# Mutating an antibody Fv against a Hyphomicrobiales surface antigen domain

The target was a surface antigen domain-containing protein from Hyphomicrobiales, or possibly one domain of it: MDDEDRRRAYEAQMAALETGRSGAPVSWRNPDSGRYGTIVPGPAYDQGGHNCRQFTHTIYIDGTPQTARGTACRNPDGSWTPVG

The starting antibody Fv was: VH: QVQLVQSGAEVKKPGSSVKVSCKASGGSSSNYSIHWVRQAPGQGLEWMGGIAPTFGITDYNQRFKGRVTITADESTSTAYMELSSLRSEDTAVYYCARANGDFFLIAGFDYWGQGTLVTVSS VL: DIVMTQTPLSLSVTPGQPASISCRSSQSLVAKYGYNSLHWYLQKPGQSPQLLIYFASKRFSGVPDRFSGSGSGTDFTLKISRVEAEDVGVYYCMQDLELPYTFGQGTKLEIK

Structure prediction before any mutation:
Amino acid sequence: MDDEDRRRAYEAQMAALETGRSGAPVSWRNPDSGRYGTIVPGPAYDQGGHNCRQFTHTIYIDGTPQTARGTACRNPDGSWTPVG
Amino acid sequence: QVQLVQSGAEVKKPGSSVKVSCKASGGSSSNYSIHWVRQAPGQGLEWMGGIAPTFGITDYNQRFKGRVTITADESTSTAYMELSSLRSEDTAVYYCARANGDFFLIAGFDYWGQGTLVTVSS
Amino acid sequence: DIVMTQTPLSLSVTPGQPASISCRSSQSLVAKYGYNSLHWYLQKPGQSPQLLIYFASKRFSGVPDRFSGSGSGTDFTLKISRVEAEDVGVYYCMQDLELPYTFGQGTKLEIK
Repeated sequence: MDDEDRRRAYEAQMAALETGRSGAPVSWRNPDSGRYGTIVPGPAYDQGGHNCRQFTHTIYIDGTPQTARGTACRNPDGSWTPVG
Repeated sequence: QVQLVQSGAEVKKPGSSVKVSCKASGGSSSNYSIHWVRQAPGQGLEWMGGIAPTFGITDYNQRFKGRVTITADESTSTAYMELSSLRSEDTAVYYCARANGDFFLIAGFDYWGQGTLVTVSS
Repeated sequence: DIVMTQTPLSLSVTPGQPASISCRSSQSLVAKYGYNSLHWYLQKPGQSPQLLIYFASKRFSGVPDRFSGSGSGTDFTLKISRVEAEDVGVYYCMQDLELPYTFGQGTKLEIK
């Protein structure tokens, strides 16, 4: 993947965590490379006083989807930190 | 908590190869990447490359193109870095590190292995 | 390759006093969507590096609030409001905007 793929994917992931509705996909596409993906955030939950969400990120590589899972928690300054 | 444990120190002859392992434990995320950074004695840090094991995506510093191969075995949560055609200037401590954030946008390296000293001498 | 230049290369500080370290990049580190792809590490004597600050200004979990980062584009600063003995080591900035990822040459912090 190139640097533009990574930037677009990260922006979509942050948008999904911050403002995404649980179960609603947030997509990204790099028109130069033709690569694309979707992030699906889960419901927000409380963990030790922090707002946390699970999410999946699916990328299509040569027409085949590959899915990774992660969890992130919101910091007091409004940023999100991956956990696990 | 995430831990990265590397294989032990090695002494190598010029022209040979070395393969350093990095076993990750304690994490539950599959949305990560493992990177290799080296530090020659008394010198700074140099990024060599990285791998996203779930997606099989690798990136290399072109300075090492043709000499470095980075692989992973997801079943054992272990990443490997192999450096071939060793020279004396390859004498360094080799670190593995996990990216903060996910494999799409590196937000620095949050967990580091203990380092593996590779000494290349004739 | 993006060249990262740190100043000073060595710094001697009286405990309790502030410290400031500069990092300059040969090109803008602002990603297309507004992030500064600039991170700071501390390598204490005999240890692996540890992350202090990511995205120029965000403090990593567990890092004391006396550490702060600022800057945008090509000019970045790490500040320690009150230096403590445990802050001794070499500080590195790193960019991960473009391959290959590159580090500054390091700034050694000592207590005088």

The site spanned a helical face running from D3 to E18, a set of strands carrying H57, I59 and A68, and the C-terminal stretch ending at G84. Antibody residues below are marked VH or VL and numbered sequentially along each chain; unmarked residues belong to the target.

All structures and outcomes here came from computational prediction, not from an assay. Each step mutated the best design so far, called the template.

## Step 1: VH S28->Y and VL L97->H

VH S28 shared a backbone hydrogen bond with G84, while VL L97 lay against R7 and bonded to it through its backbone. Predicted binding was about the same, so the template stayed. Neither replacement held a steady contact, and VH S29 lost its bond to R69, suggesting these contacts were dispensable here.

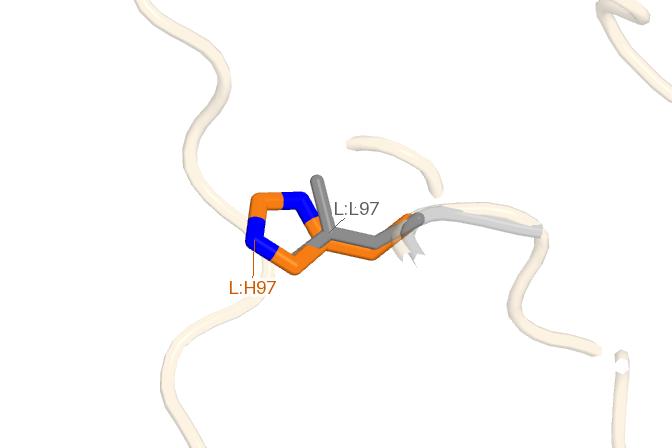
VL L97->H, with the old binder laid onto the new pose, the old side chain gray and the new orange; target residues, blue elsewhere, are too distant to draw. Each close-up shows one of several predicted models, with close polar atoms joined by dashes; only those that persist from model to model count as bonds in the text.

## Step 2: VL G34->I and VL L97->I

VL G34 had no steady contact, and VL L97 touched R7. The modelled interaction hardly changed, and neither mutation was kept. VL I34 reached Y10 as VL Y35 left it, perhaps an even trade; VL I97 lost R7.

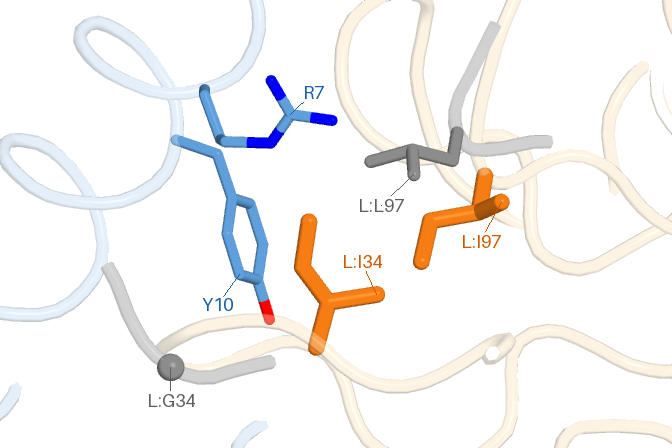
VL G34->I and VL L97->I with target R7 and Y10.

## Step 3: VH F55->S

VH F55 rested on I59, Q66 and A68. With serine, the design was predicted to bind worse. No reliable pose emerged, but a small polar side chain probably could not cover this largely hydrophobic patch.

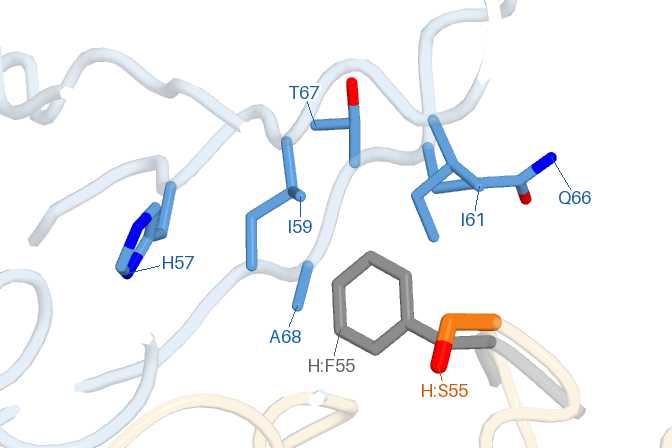
VH F55->S with target I59, Q66 and A68.

## Step 4: VL K32->W

VL K32 formed a salt bridge with E4, close to the like-charged R8. Tryptophan weakened the modelled interaction. The pose was uncertain; lost charge pairing or added bulk could have been responsible.

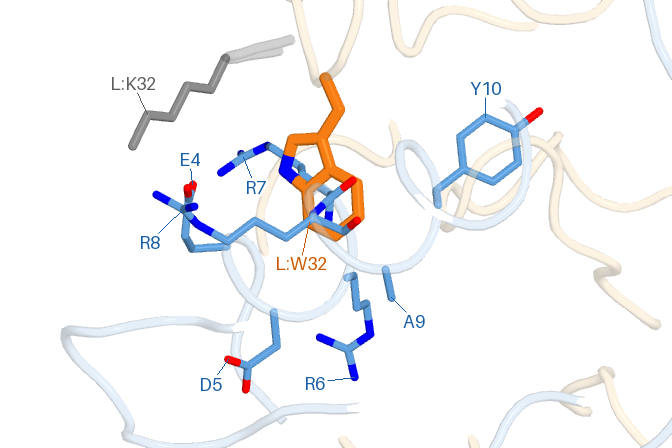
VL K32->W laid onto the template's pose, with target E4 through Y10.

## Step 5: VH S28->H and VH F55->T

These mutations changed the residue bonded to G84 and the ring covering I59, Q66 and A68. Predicted binding fell. The complex could not be placed reliably, though step 3 suggested that losing the ring was enough.

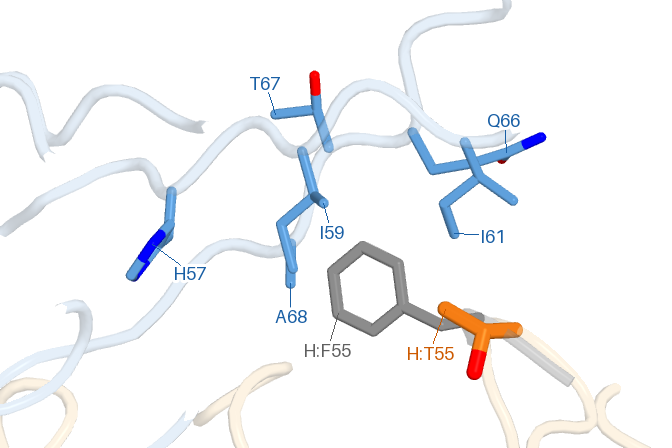
VH F55->T laid onto the template's pose, with target I59, Q66 and A68.

## Step 6: VH S28->M and VH D102->S

VH S28 hydrogen-bonded to G84, and VH D102 to Q13. The variant was predicted to bind worse. With two mutations and no dependable structure, the cause remained open.

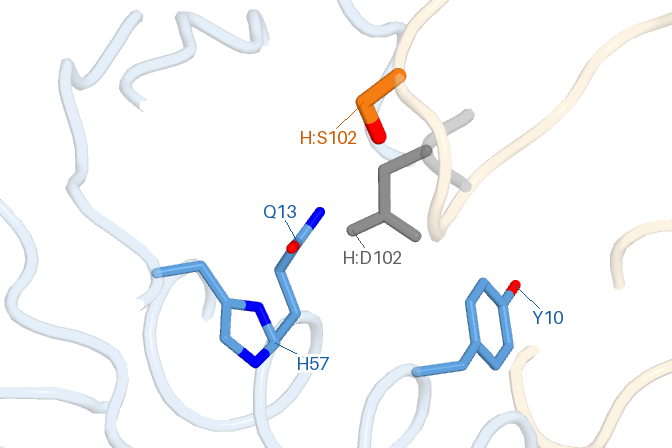
VH D102->S with target Y10, Q13 and H57.

## Step 7: VH S30->R

VH S30 held the backbone of R69 through both its own backbone and its hydroxyl. The modelled interaction got weaker. Arginine gave no trustworthy pose and was probably too long for such close pairing with a strand.

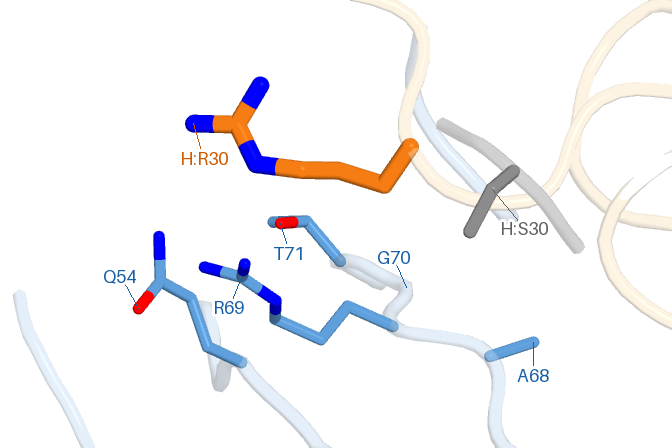
VH S30->R with target A68, R69 and G70.

## Step 8: VH S28->K and VH F104->D

VH S28 met G84, while VH F104 nestled among M1, R6, A9, H57 and I59. Together the mutations lowered predicted binding. The geometry was unresolved; burying a charge in place of a ring may have been costly, but neither mutation was tested alone.

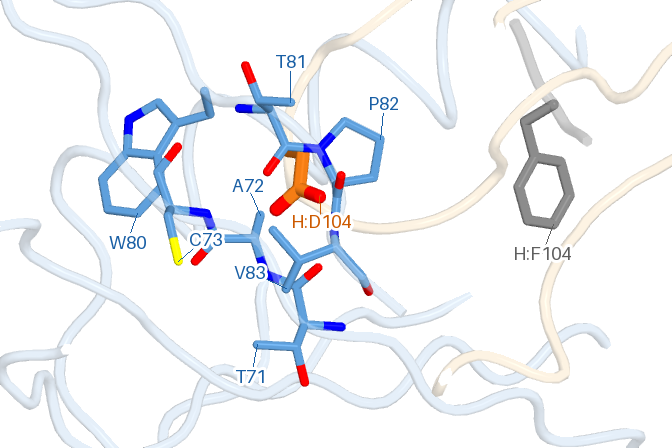
VH F104->D laid onto the template's pose, with target T71, W80 and P82.

## Step 9: VH F104->N and VL Y33->N

VH F104 bridged helix and strands, and VL Y33 leaned on R7 and E11. This pair was predicted to bind worse. Lost aromatic packing at either position was a plausible reason, though no firm pose supported it.

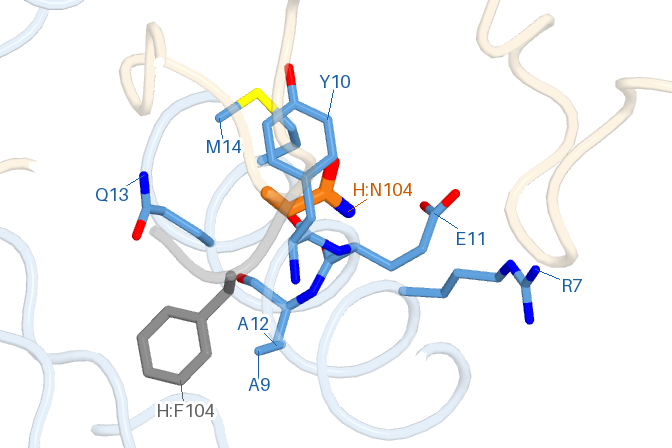
VH F104->N laid onto the template's pose, with target R7, Y10 and Q13.

## Step 10: VH I57->W and VL K32->D

VH I57 touched M1 and I61, and VL K32 paired with E4. The modelled interaction weakened, leaving the starting design as the template. The pose was unreliable, but tryptophan might have crowded its neighbours, or aspartate repelled E4.

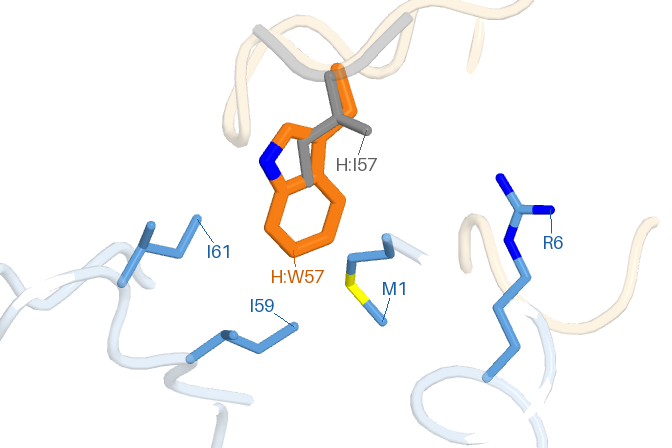
VH I57->W with target M1, R6, I59 and I61.

## Step 11: VH S28->A and VL A31->L

VH S28 bonded to G84, whereas VL A31 only grazed R7. The variant was predicted to bind better and became the template.

VH A28 kept just a faint contact with G84, but VL L31 settled against Y10. Nearby, VL K32 gained a backbone hydrogen bond to Y10, and VL Y35 reached M14 and bonded to the W80 backbone. Leucine may have seated this loop more snugly, although its contribution was not isolated.

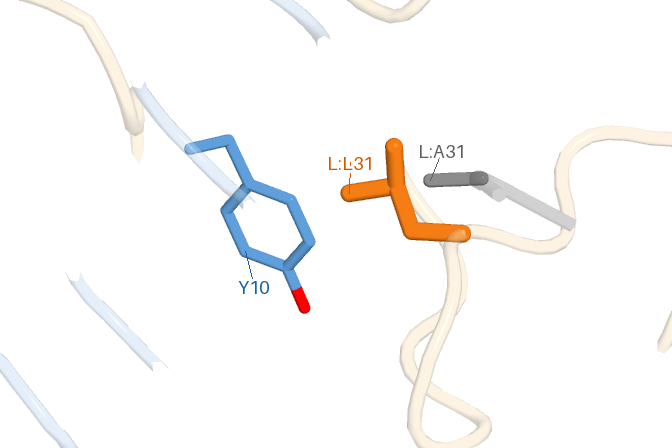
VL A31->L with target Y10, the old binder laid onto the new pose.

## Step 12: VH D102->Q and VL Y35->L

VH D102 bonded to Q13; VL Y35 touched Y10, M14 and S79 and bonded to the W80 backbone. Predicted binding dropped sharply, and the pair was discarded. No clear pose remained. Leucine lacks tyrosine's ring and hydroxyl, a possible cause, though the glutamine may also have contributed.

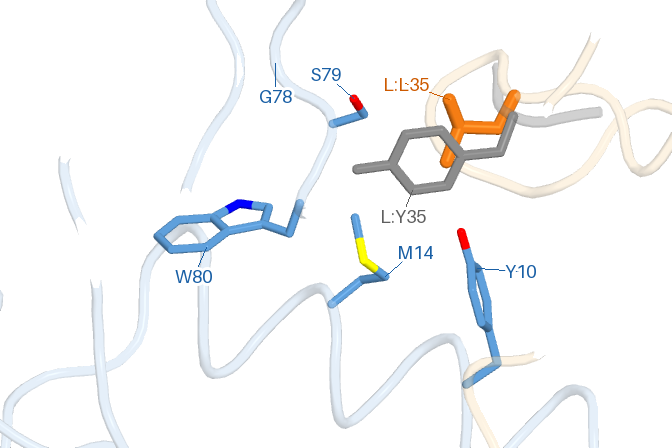
VL Y35->L with target Y10, M14, S79 and W80.

## Step 13: VH I106->G

VH I106 made no steady contact with the target. With glycine the modelled interaction got much stronger, and this became the template. Glycine made no steady contact either, while VH F55 gained H57 and VL Y35 lost Y10. Those shifts hardly explained so large an effect; removing bulk or freeing the backbone may have helped CDR-H3 fit.

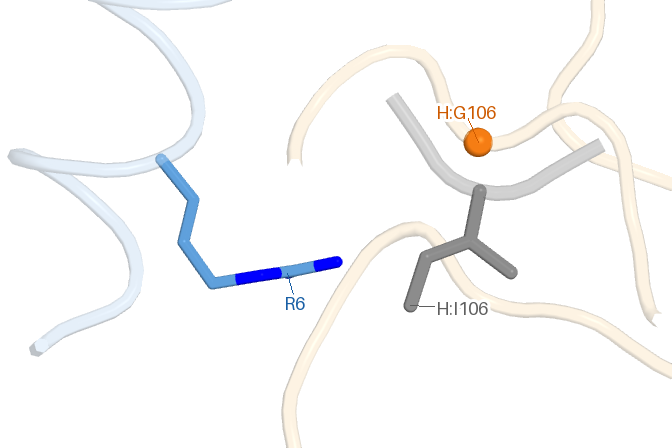
VH I106->G with target R6.

## Step 14: VH T54->S and VH F55->Y

VH T54 sat on A68, and VH F55 on H57, I59, Q66 and A68. The result was predicted to bind worse and was set aside. Both replacements kept those partners, while VH S29 gained packing against G84 and VL L99 lost it against R6. The contacts offered no clear explanation.

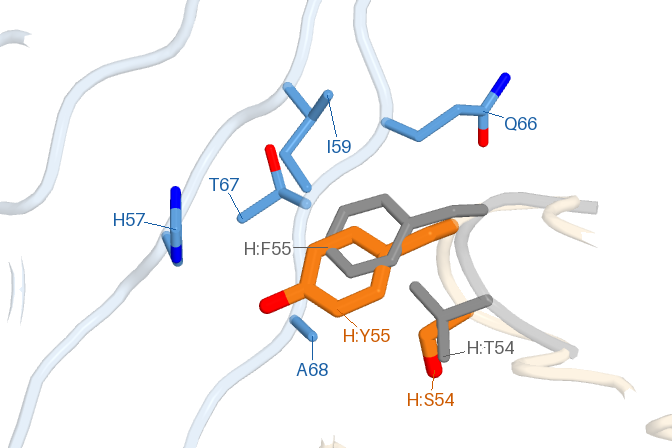
VH T54->S and VH F55->Y with target H57, I59, Q66 and A68.

## Step 15: VH D59->S

VH D59 hydrogen-bonded to the backbone of M1. Serine made the modelled interaction far weaker, so aspartate stayed. VH S59 had no steady contact, although VL Y35 regained Y10. Aspartate's reach and charge probably suited this spot near R6, its salt-bridge partner in the starting design.

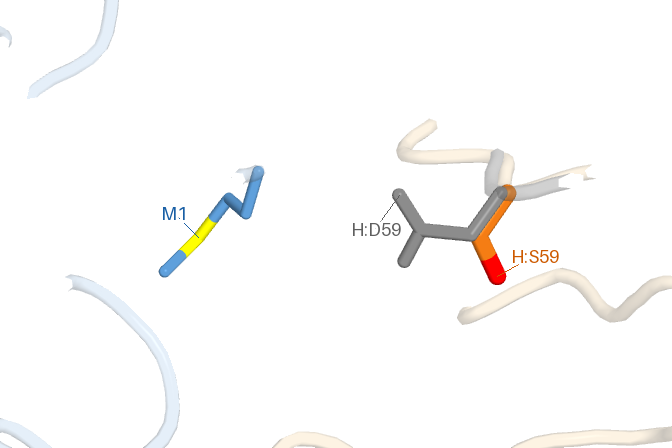
VH D59->S with target M1.

## Step 16: VL E98->D

VL E98 lay against D3 despite their shared negative charge. Predicted binding held roughly level, and the template was retained. Aspartate added a salt bridge to R7 but remained beside D3, so the repulsion presumably persisted.

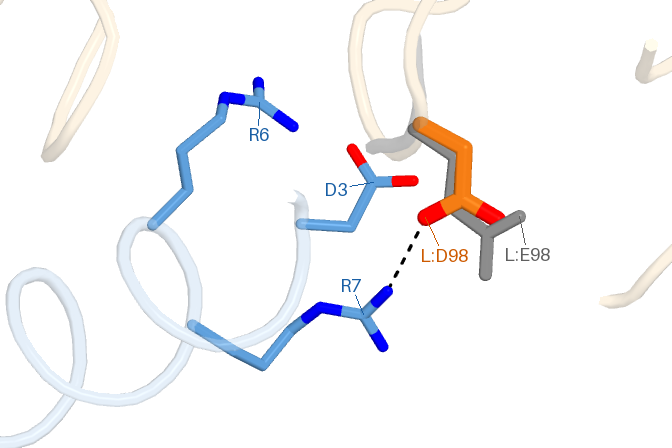
VL E98->D with target D3, R6 and R7.

## Step 17: VH A28->T and VH D102->I

In this template, VH A28 only brushed G84, and VH D102 scarcely reached Q13. The modelled interaction got stronger, and both mutations were carried forward.

VH T28 and VH S29 each gained a backbone hydrogen bond with G84, while VH I102 took over packing against H57 from VH F55. Firmer backbone pairing, a hydrophobic side chain replacing an underused charge, or both could have helped.

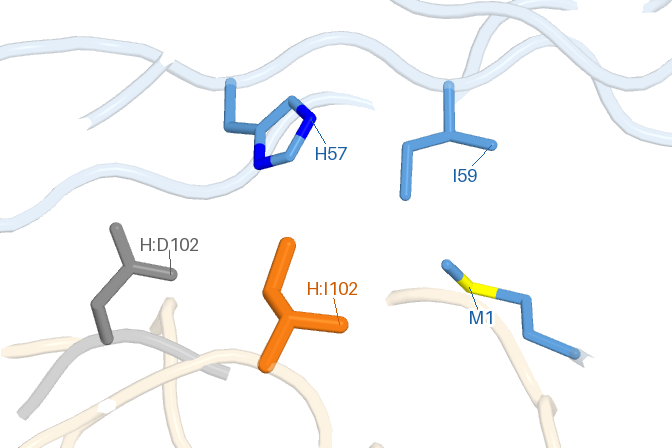
VH D102->I with target M1, H57 and I59, the old binder laid onto the new pose.

## Step 18: VL L31->M

VL L31 rested against Y10. Methionine was predicted to bind about equally well, and leucine stayed. The new side chain also met Y10, suggesting that either hydrophobic residue could serve.

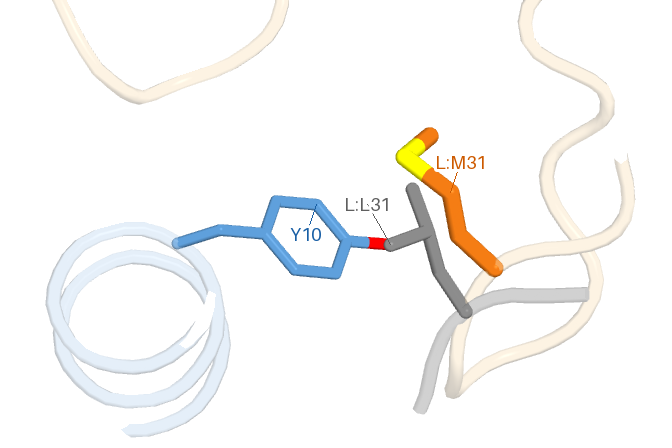
VL L31->M with target Y10.

## The final design

The best design came from step 17 and was predicted to bind far better than the start, with a confidently modelled interface. It carried VH S28->T, VH D102->I, VH I106->G and VL A31->L.

Its sequence was: VH: QVQLVQSGAEVKKPGSSVKVSCKASGGTSSNYSIHWVRQAPGQGLEWMGGIAPTFGITDYNQRFKGRVTITADESTSTAYMELSSLRSEDTAVYYCARANGIFFLGAGFDYWGQGTLVTVSS VL: DIVMTQTPLSLSVTPGQPASISCRSSQSLVLKYGYNSLHWYLQKPGQSPQLLIYFASKRFSGVPDRFSGSGSGTDFTLKISRVEAEDVGVYYCMQDLELPYTFGQGTKLEIK

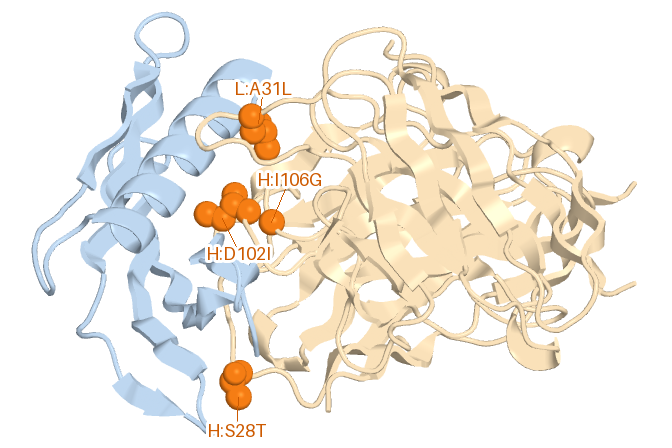
The final complex, with the target pale blue, the binder pale orange and side chains differing from the start as orange spheres.

## What this target wants from a binder

On the strands, the predictions favored phenylalanine at VH 55 over I59 and A68, and a small serine at VH 30 to pair with the R69 backbone. Isoleucine at VH 102 against H57 and threonine at VH 28 beside G84 were favored as a pair.

Near the N-terminus and along the helix, they favored aspartate at VH 59 for M1 and R6, and leucine or methionine at VL 31 against Y10. The best design also kept aromatic rings at VH 104 and VL 35, though these were tested only in double mutants. Glycine at VH 106 was strongly preferred to isoleucine despite making no steady contact.

The predictions argued against small polar residues at VH 55, arginine at VH 30, serine at VH 59 and tryptophan in place of VL K32. Even the conservative pairing of VH T54->S with VH F55->Y weakened the modelled interaction.